User: How does this 75-residue minibinder sit on its target, a transcriptional regulator?

Target: MPEISRFLGIIITMYYNDHPPPHFHVRYNQQKAIIDIETLSILEGKLSSRVLALVLEWANLHTAELMDNWEKARLNSPLEKIEPLE

Starting design: SEMRRQARIIRQFLLALKKILNGEDDDDGEHSEEIPRQPIRRLRENYGYFRAVLVAERDPEMVRLADELYVRVSQ

Co-folded model of the target and the binder:
Amino acid sequence: MPEISRFLGIIITMYYNDHPPPHFHVRYNQQKAIIDIETLSILEGKLSSRVLALVLEWANLHTAELMDNWEKARLNSPLEKIEPLE
Amino acid sequence: SEMRRQARIIRQFLLALKKILNGEDDDDGEHSEEIPRQPIRRLRENYGYFRAVLVAERDPEMVRLADELYVRVSQ
């Protein structure tokens, strides 16, 4: 399960060859969610407002890198780490 | 459009921040005694931009929310 970023206890992962739409996975303690890269909406799972606010800020800054990693994952190419939220 | 996309993201953020500041956050027992600094800083640093996008996208309710939250985080 490739980790592509980690910040403030939040772990961001992306799976190879996953089904569309393009998405990434978020984990914080017992909280888990799948986030749509284009809309940044929760596709599945639940995040507290604190975690969601942080993920929205980070993902909006890195949308292009997230889409690039989605394409790499679809092509079974190595994923790139994305800079954590500062 | 990109501006419409940004408006949607800003709305999601403001609604999340409202819940945080109202003590309505749905934190399932993972307690932090600290008020999260990052979302408050995000609003303080980007308020003018957030407001301009919401005005351009004709969302007066969210403009009012942005204004309200900005006052709260500036006190």
């Amino acid at each position: 399960m490739p980790e592509i970023s980690r910040f403030l206890g939040i772990i961001i992962t992306m799976y190879y060859n996953d089904h569309p739409p393009p998405h990434f996975h978020v984990r914080y303690n017992q909280q888990k969610a799948i986030i749509d890269i284009e809309t940044l909406s929760i596709l599945e799972g639940k995040l507290s407002s604190r975690v969601l606010a942080l993920v929205l800020e980070w993902a909006n800054l890195h949308t292009a890198e997230l889409m690039d990693n989605w394409e790499k994952a679809r092509l079974n190419s190595p994923l790139e780490k994305i800079e954590p939220l500062e | 459009s990109e501006m419409r996309r940004q408006a949607r993201i800003i709305r999601q953020f403001l609604l999340a921040l409202k819940k945080i500041l109202n003590g309505e956050d749905d934190d399932d027992g993972e307690h932090s005694e600290e008020i999260p600094r990052q979302p408050i800083r995000r609003l303080r640093e980007n308020y003018g931009y957030f407001r301009a996008v919401l005005v351009a996208e004709r969302d007066p309710e969210m403009v009012r929310l942005a204004d309200e939250l900005y006052v709260r985080v500036s006190q």

Expert: Every structure and outcome here is computed, and none is measured. The binder's first helix lies along the target helix running from S49 to T63, with binder R5 and Q6 hydrogen bonding to target N60. Binder D25, in a loop, bonds to the backbone of target S49 and R50, while the binder's second helix covers target A53, L54 and E57.

This is our first parent sequence. Each design builds on the current parent, and swaps carry forward only when they improve on it.

User: I'm worried P to N at position 39 might wreck binding. Should I be?

Expert: Yes, binding is predicted to worsen greatly. The proline rests against target A53 and L54, whereas asparagine keeps only L54. Binder R5 and Q12 also each lose a bond to the target backbone. In this setting, a polar amide may suit that nonpolar patch poorly.

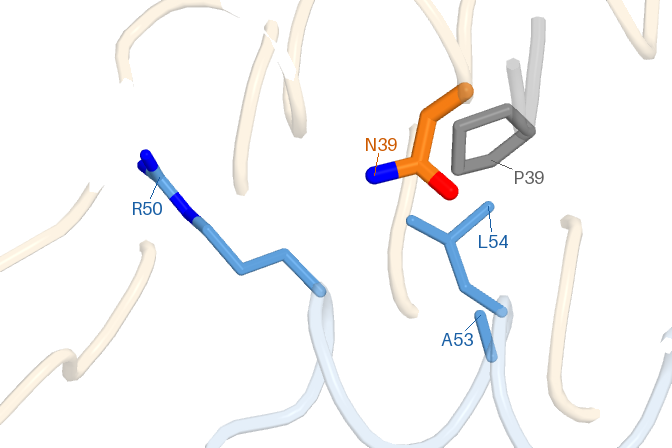
P to N at position 39, with the old side chain gray, the new one orange, and target R50, A53 and L54 blue. Only one of the repeated predictions is pictured each time, with dashes for its possible hydrogen bonds; a bond that most other predictions lack is treated as absent in the text.

User: Would you expect I to Y at position 9 to destabilise the complex?

Expert: Yes, it is predicted to be less stable. Tyrosine keeps isoleucine's contacts with target L40 and N60 and adds L56 and E57, but binder R5 loses its bonds to the target backbone. The bulky ring may displace its neighbour.

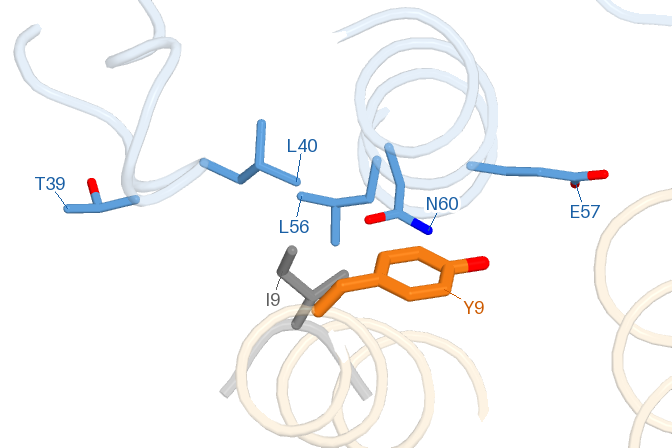
I to Y at position 9, with target L40, L56, E57 and N60.

User: Is binding diminished with R to L at position 5?

Expert: Yes, predicted binding falls sharply. Arginine hydrogen bonds to target N60 and T63 and the backbone of I37 and E38. Leucine's side chain cannot make such bonds and only grazes the target loop, and the binder shifts.

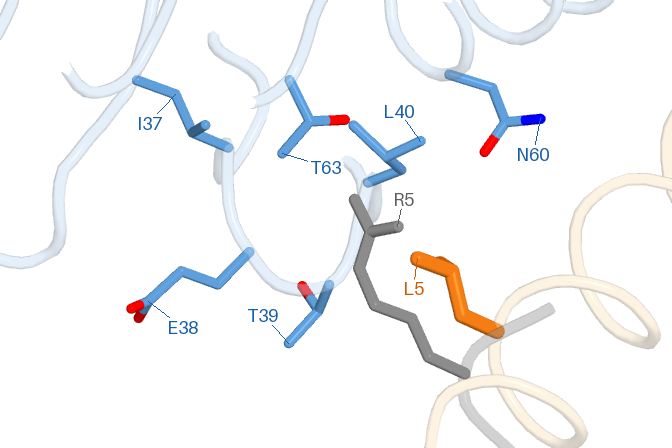
R to L at position 5, with target I37, E38, N60 and T63.

User: Does V to I at position 55 improve recognition of the target?

Expert: No, predicted recognition is about the same. Neither side chain at this second-helix position makes lasting contact. Binder D26 loses its salt bridge to target K46, apparently at little cost.

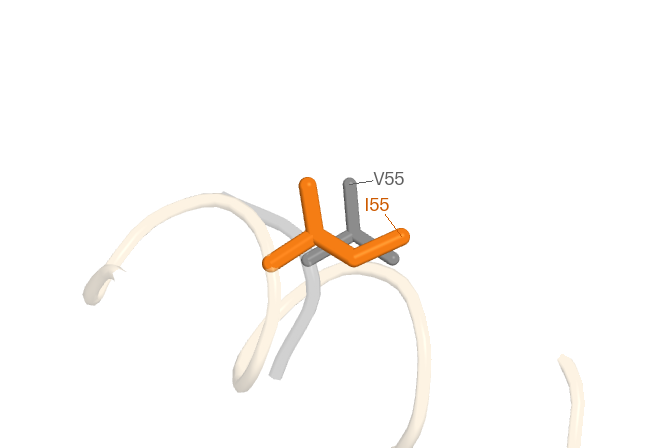
V to I at position 55, with no target residue near enough to draw.

User: Imagine Q to S at position 6 together with D to S at position 25. How would affinity compare?

Expert: Predicted affinity is far lower. This design cannot be placed reliably on the target. Serine may be too short to replace glutamine's bond to target N60, or lack the charge that suits aspartate to the helix start at target S49 and R50. The two effects cannot be separated.

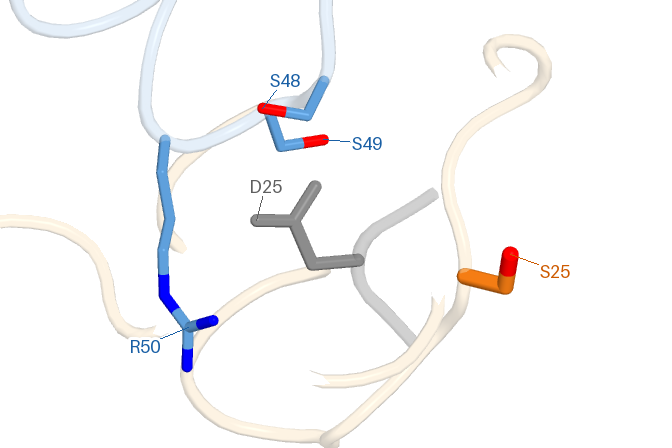
D to S at position 25, overlaid on the parent's pose beside target S48, S49 and R50.

User: Tell me if F to Y at position 13 compromises binding.

Expert: No, binding is predicted to stay about level. Either ring lies against target A53 from the first helix, and the added hydroxyl finds no partner.

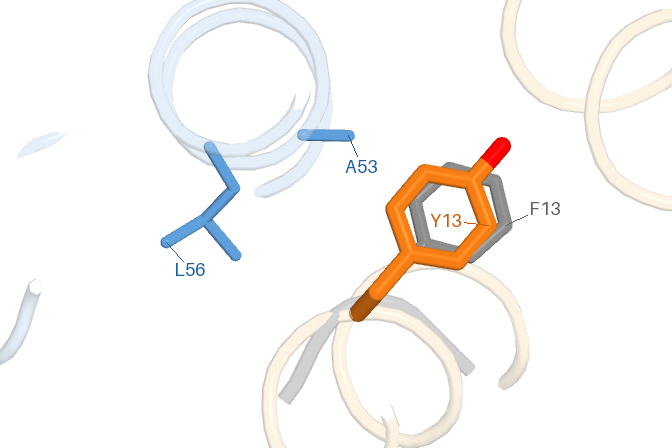
F to Y at position 13, with target A53 and L56.

User: Should I worry about P to L at position 39?

Expert: No, it is expected to enhance binding. Leucine keeps target L54 and trades A53 for R50. The binder shifts, its R8 gaining a bond to the target backbone while its R5 loses such bonds. Leucine plausibly suits target L54 and the hydrocarbon stem of R50. This design becomes the parent sequence.

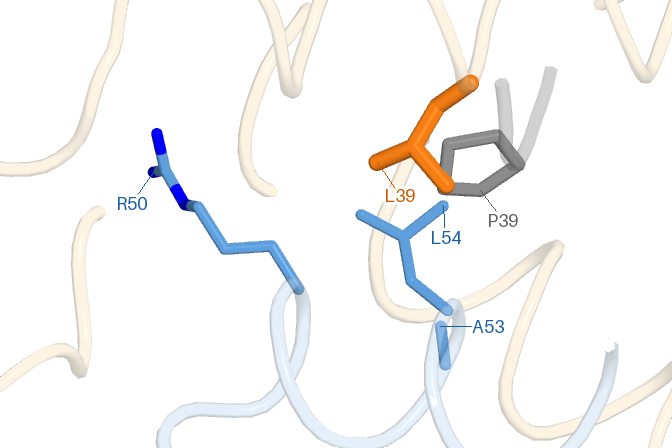
P to L at position 39, with target R50, A53 and L54.

User: Would R to Y at position 42 destabilise the complex?

Expert: No, modelled stability hardly changes. Tyrosine stays against target E57 but gives up arginine's salt bridge there and its contact with target L85. Positive charge seems dispensable at this second-helix position.

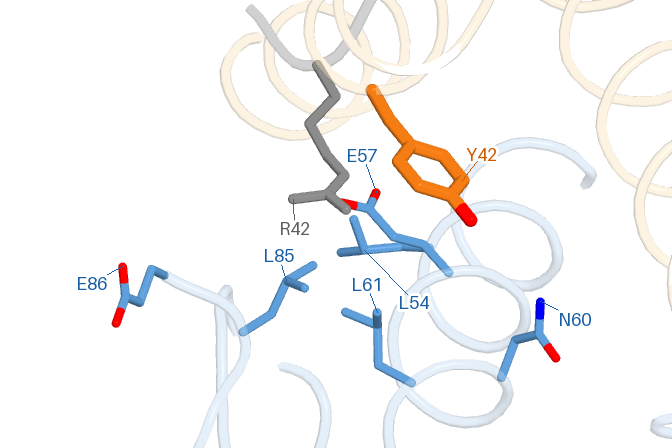
R to Y at position 42, with target L54, E57 and L85.

User: Is binding diminished with R to M at position 5 plus R to F at position 42?

Expert: Yes, it is predicted to weaken. Methionine touches target T39 instead of L40 and loses the bond to T63. Phenylalanine adds target L54 but drops the E57 salt bridge. Earlier single swaps point toward position 5, though this pair cannot settle it.

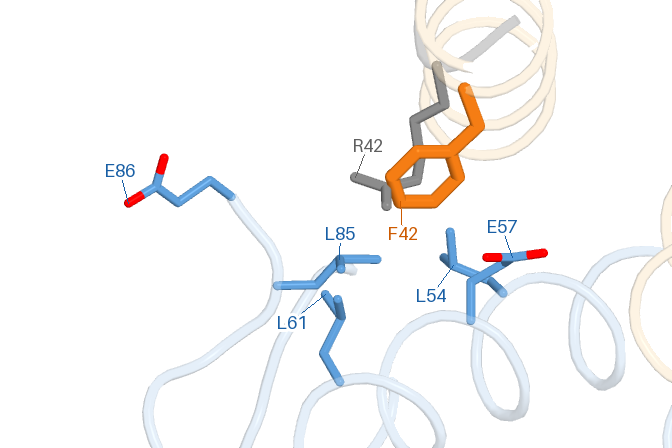
R to F at position 42, with target L54, E57 and L85.

User: Does M to A at position 62 confer better recognition?

Expert: No, computed recognition is essentially unaffected. This third-helix position has no steady target contact with either residue. Binder R5 loses its bond to target T63 without evident penalty.

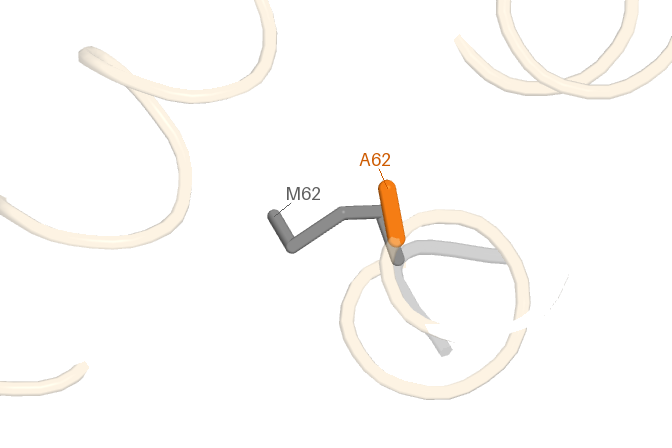
M to A at position 62, with no target residue close enough to show.

User: Suppose the only change is P to L at position 36. How does affinity compare?

Expert: It is predicted to be higher. Both residues merely brush target R50, so direct contacts don't explain the gain. Elsewhere, binder R5 regains the backbone of target E38 but releases T63. Replacing proline may let the second helix settle differently. The parent sequence now carries L36 and L39.

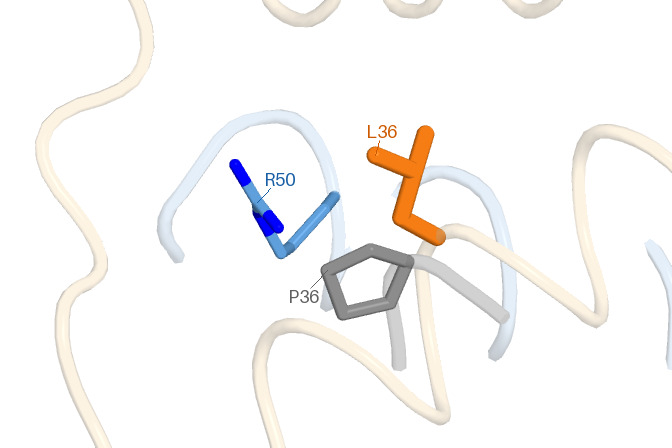
P to L at position 36, with target R50.

User: Tell me whether S to E at position 32 compromises binding.

Expert: Yes, severely, in the prediction. Both residues, early in the second helix, touch target R50 and bond to it through their backbone. However, binder D25 loses its packing against target R50 and its bond to S49. The longer acidic side chain may disturb the binder's loop.

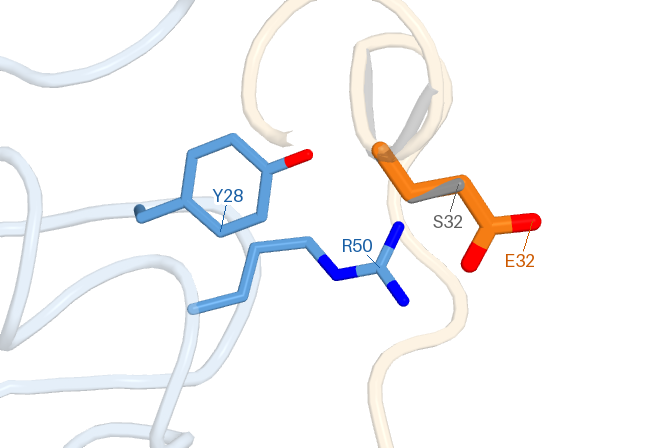
S to E at position 32, with target Y28 and R50.

User: I'm worried about Q to L at position 6. Should I be?

Expert: Yes, predicted binding is much worse. Glutamine's hydrogen bond to target N60 disappears, and leucine scarcely reaches that residue. Binder I20 and D25 also lose interactions with target S49. This site appears to need a polar partner.

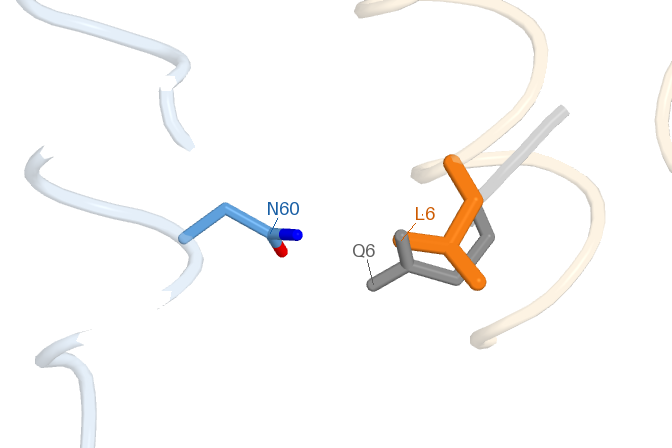
Q to L at position 6, with target N60.

User: Do you expect E to W at position 33 to destabilise the complex?

Expert: Yes, lower stability is expected. Either residue only skims target R50, so the cause is unclear. Binder D25 stops packing against that arginine, and removing a negative charge near it may also matter.

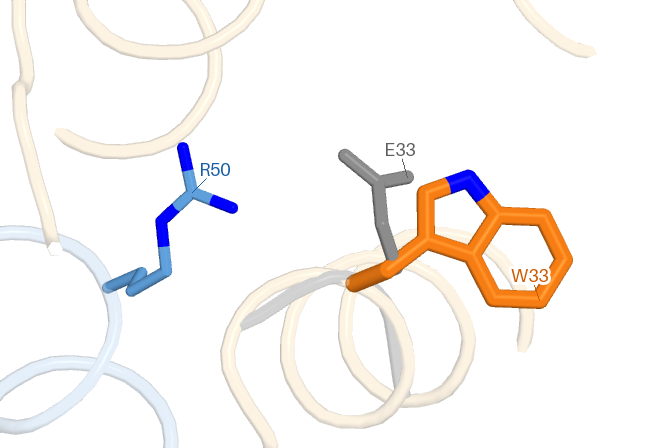
E to W at position 33, with target R50.

User: Is binding diminished with L to N at position 39 and R to Y at position 42?

Expert: No, it is predicted to be enhanced. Asparagine gives up target A53 and L54 but stays against R50 and hydrogen bonds to its backbone. Tyrosine holds target E57 without the salt bridge. Binder R5 gains a salt bridge to target E38 and a bond to the I37 backbone.

Asparagine fares badly in the starting design and tyrosine alone is neutral in an earlier parent, so the benefit may depend on their pairing or on binder L36. Both swaps join the parent sequence.

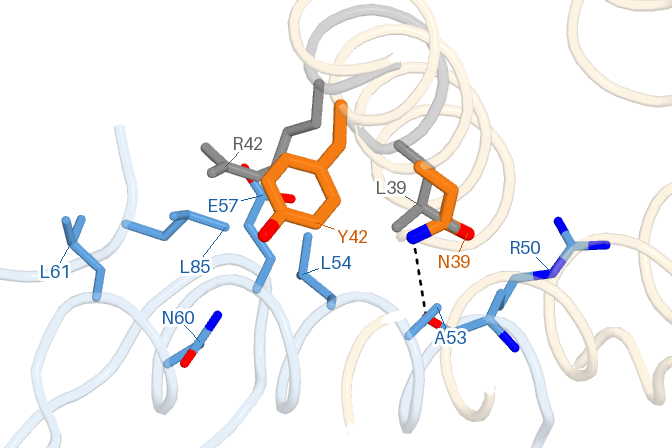
L to N at position 39 and R to Y at position 42, with target R50, A53, L54 and E57.

User: Does E to T at position 34 improve recognition?

Expert: No, predicted recognition is much the same. Both residues lean on target L8, a nonpolar contact that presumably has no use for the charge.

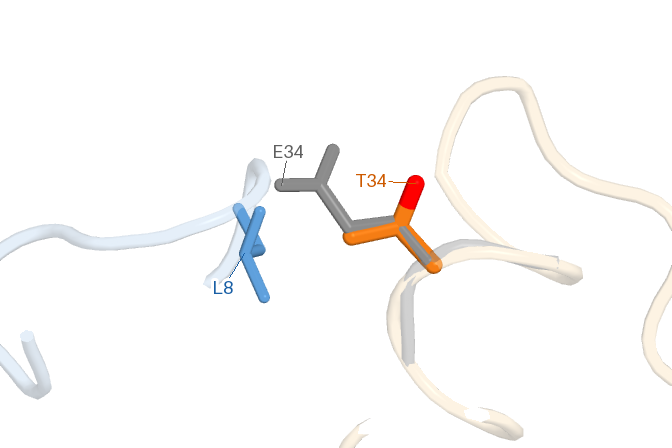
E to T at position 34, with target L8.

User: Picture D to H at position 28 with S to D at position 32. How would affinity compare?

Expert: Modelled affinity is comparable. Histidine grazes target N29 from a loop position that has no steady contact in the parent. Aspartate keeps serine's backbone bond to target R50, adds packing there and bonds to target Y28. Extra contacts need not bring a net gain.

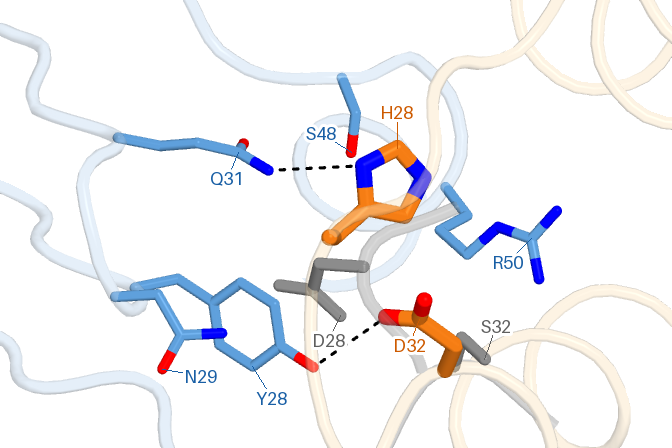
D to H at position 28 and S to D at position 32, with target Y28, N29 and R50.

User: Tell me if A to R at position 16 plus N to E at position 39 compromises binding.

Expert: Yes, predicted binding suffers greatly. No dependable arrangement emerges, so the new contacts are unknown. Arginine may crowd target S49 where alanine fits, and glutamate cannot donate asparagine's hydrogen bond to the target R50 backbone. Either swap could be responsible.

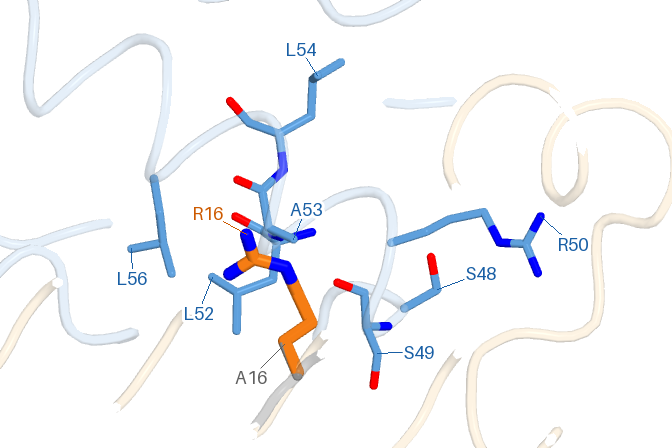
A to R at position 16, overlaid on the parent's pose near target S49, L52 and A53.

User: Should I fear that R to T at position 5 with F to K at position 13 wrecks binding?

Expert: Binding is predicted to worsen. Threonine loses arginine's whole network with target I37, E38, N60 and T63. Lysine exchanges the ring's contact with target A53 for a salt bridge to E57, which loses its bond from binder Q38. Losing arginine is a plausible cause, but it isn't isolated here.

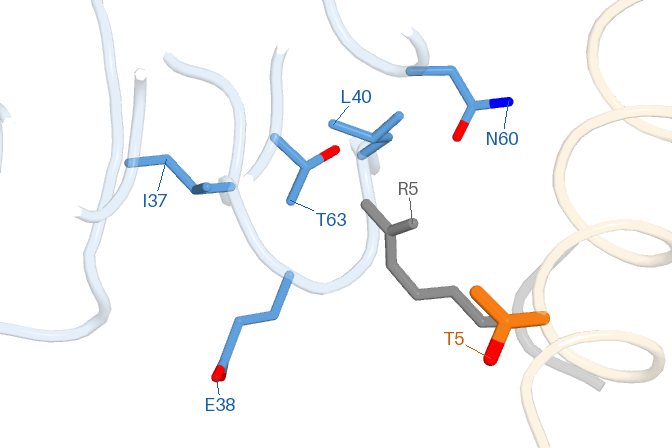
R to T at position 5, with target I37, E38, N60 and T63.

User: Which design comes out best, and what does this target want?

Expert: The best carries P to L at position 36, P to N at position 39 and R to Y at position 42. It is predicted to bind far better than the start, with a confidently modelled interface.

Final design: SEMRRQARIIRQFLLALKKILNGEDDDDGEHSEEILRQNIRYLRENYGYFRAVLVAERDPEMVRLADELYVRVSQ

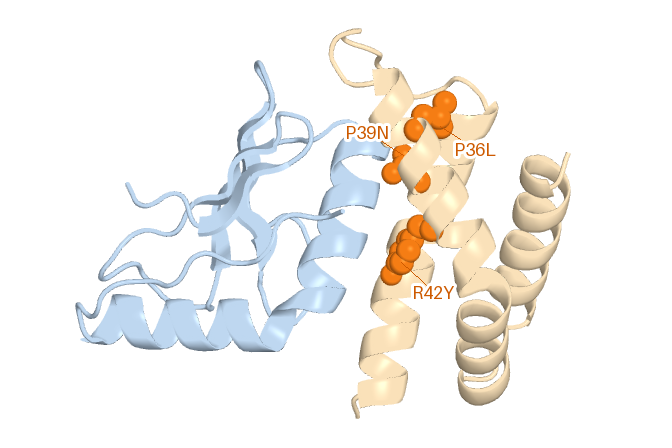
The final complex, with the target pale blue, the binder pale orange and side chains that differ from the start as orange spheres.

On the binder's first helix, the predictions favor long polar side chains at R5 and Q6, which bond to target N60 and, through the arginine, to T63 and the loop at I37 and E38. Nonpolar binder I9, F13, A16 and I20 follow the target helix, with tyrosine tolerated at 13. Target R50 is held by the binder's acidic D25, its S32 backbone and its N39 amide, while binder I35 and Q38 cover target L54.

On the second helix, they favor leucine over proline at 36. Position 39 takes leucine or, better, asparagine in company with binder L36 and Y42, whose ring lies against target E57.

They argue against replacing binder R5, and against leucine at 6, tyrosine at 9, glutamate at 32 or tryptophan at 33. Serines at 6 and 25, and arginine at 16 with glutamate at 39, are disfavored as pairs. The swaps at 55 and 62, away from the interface, offer no predicted gain.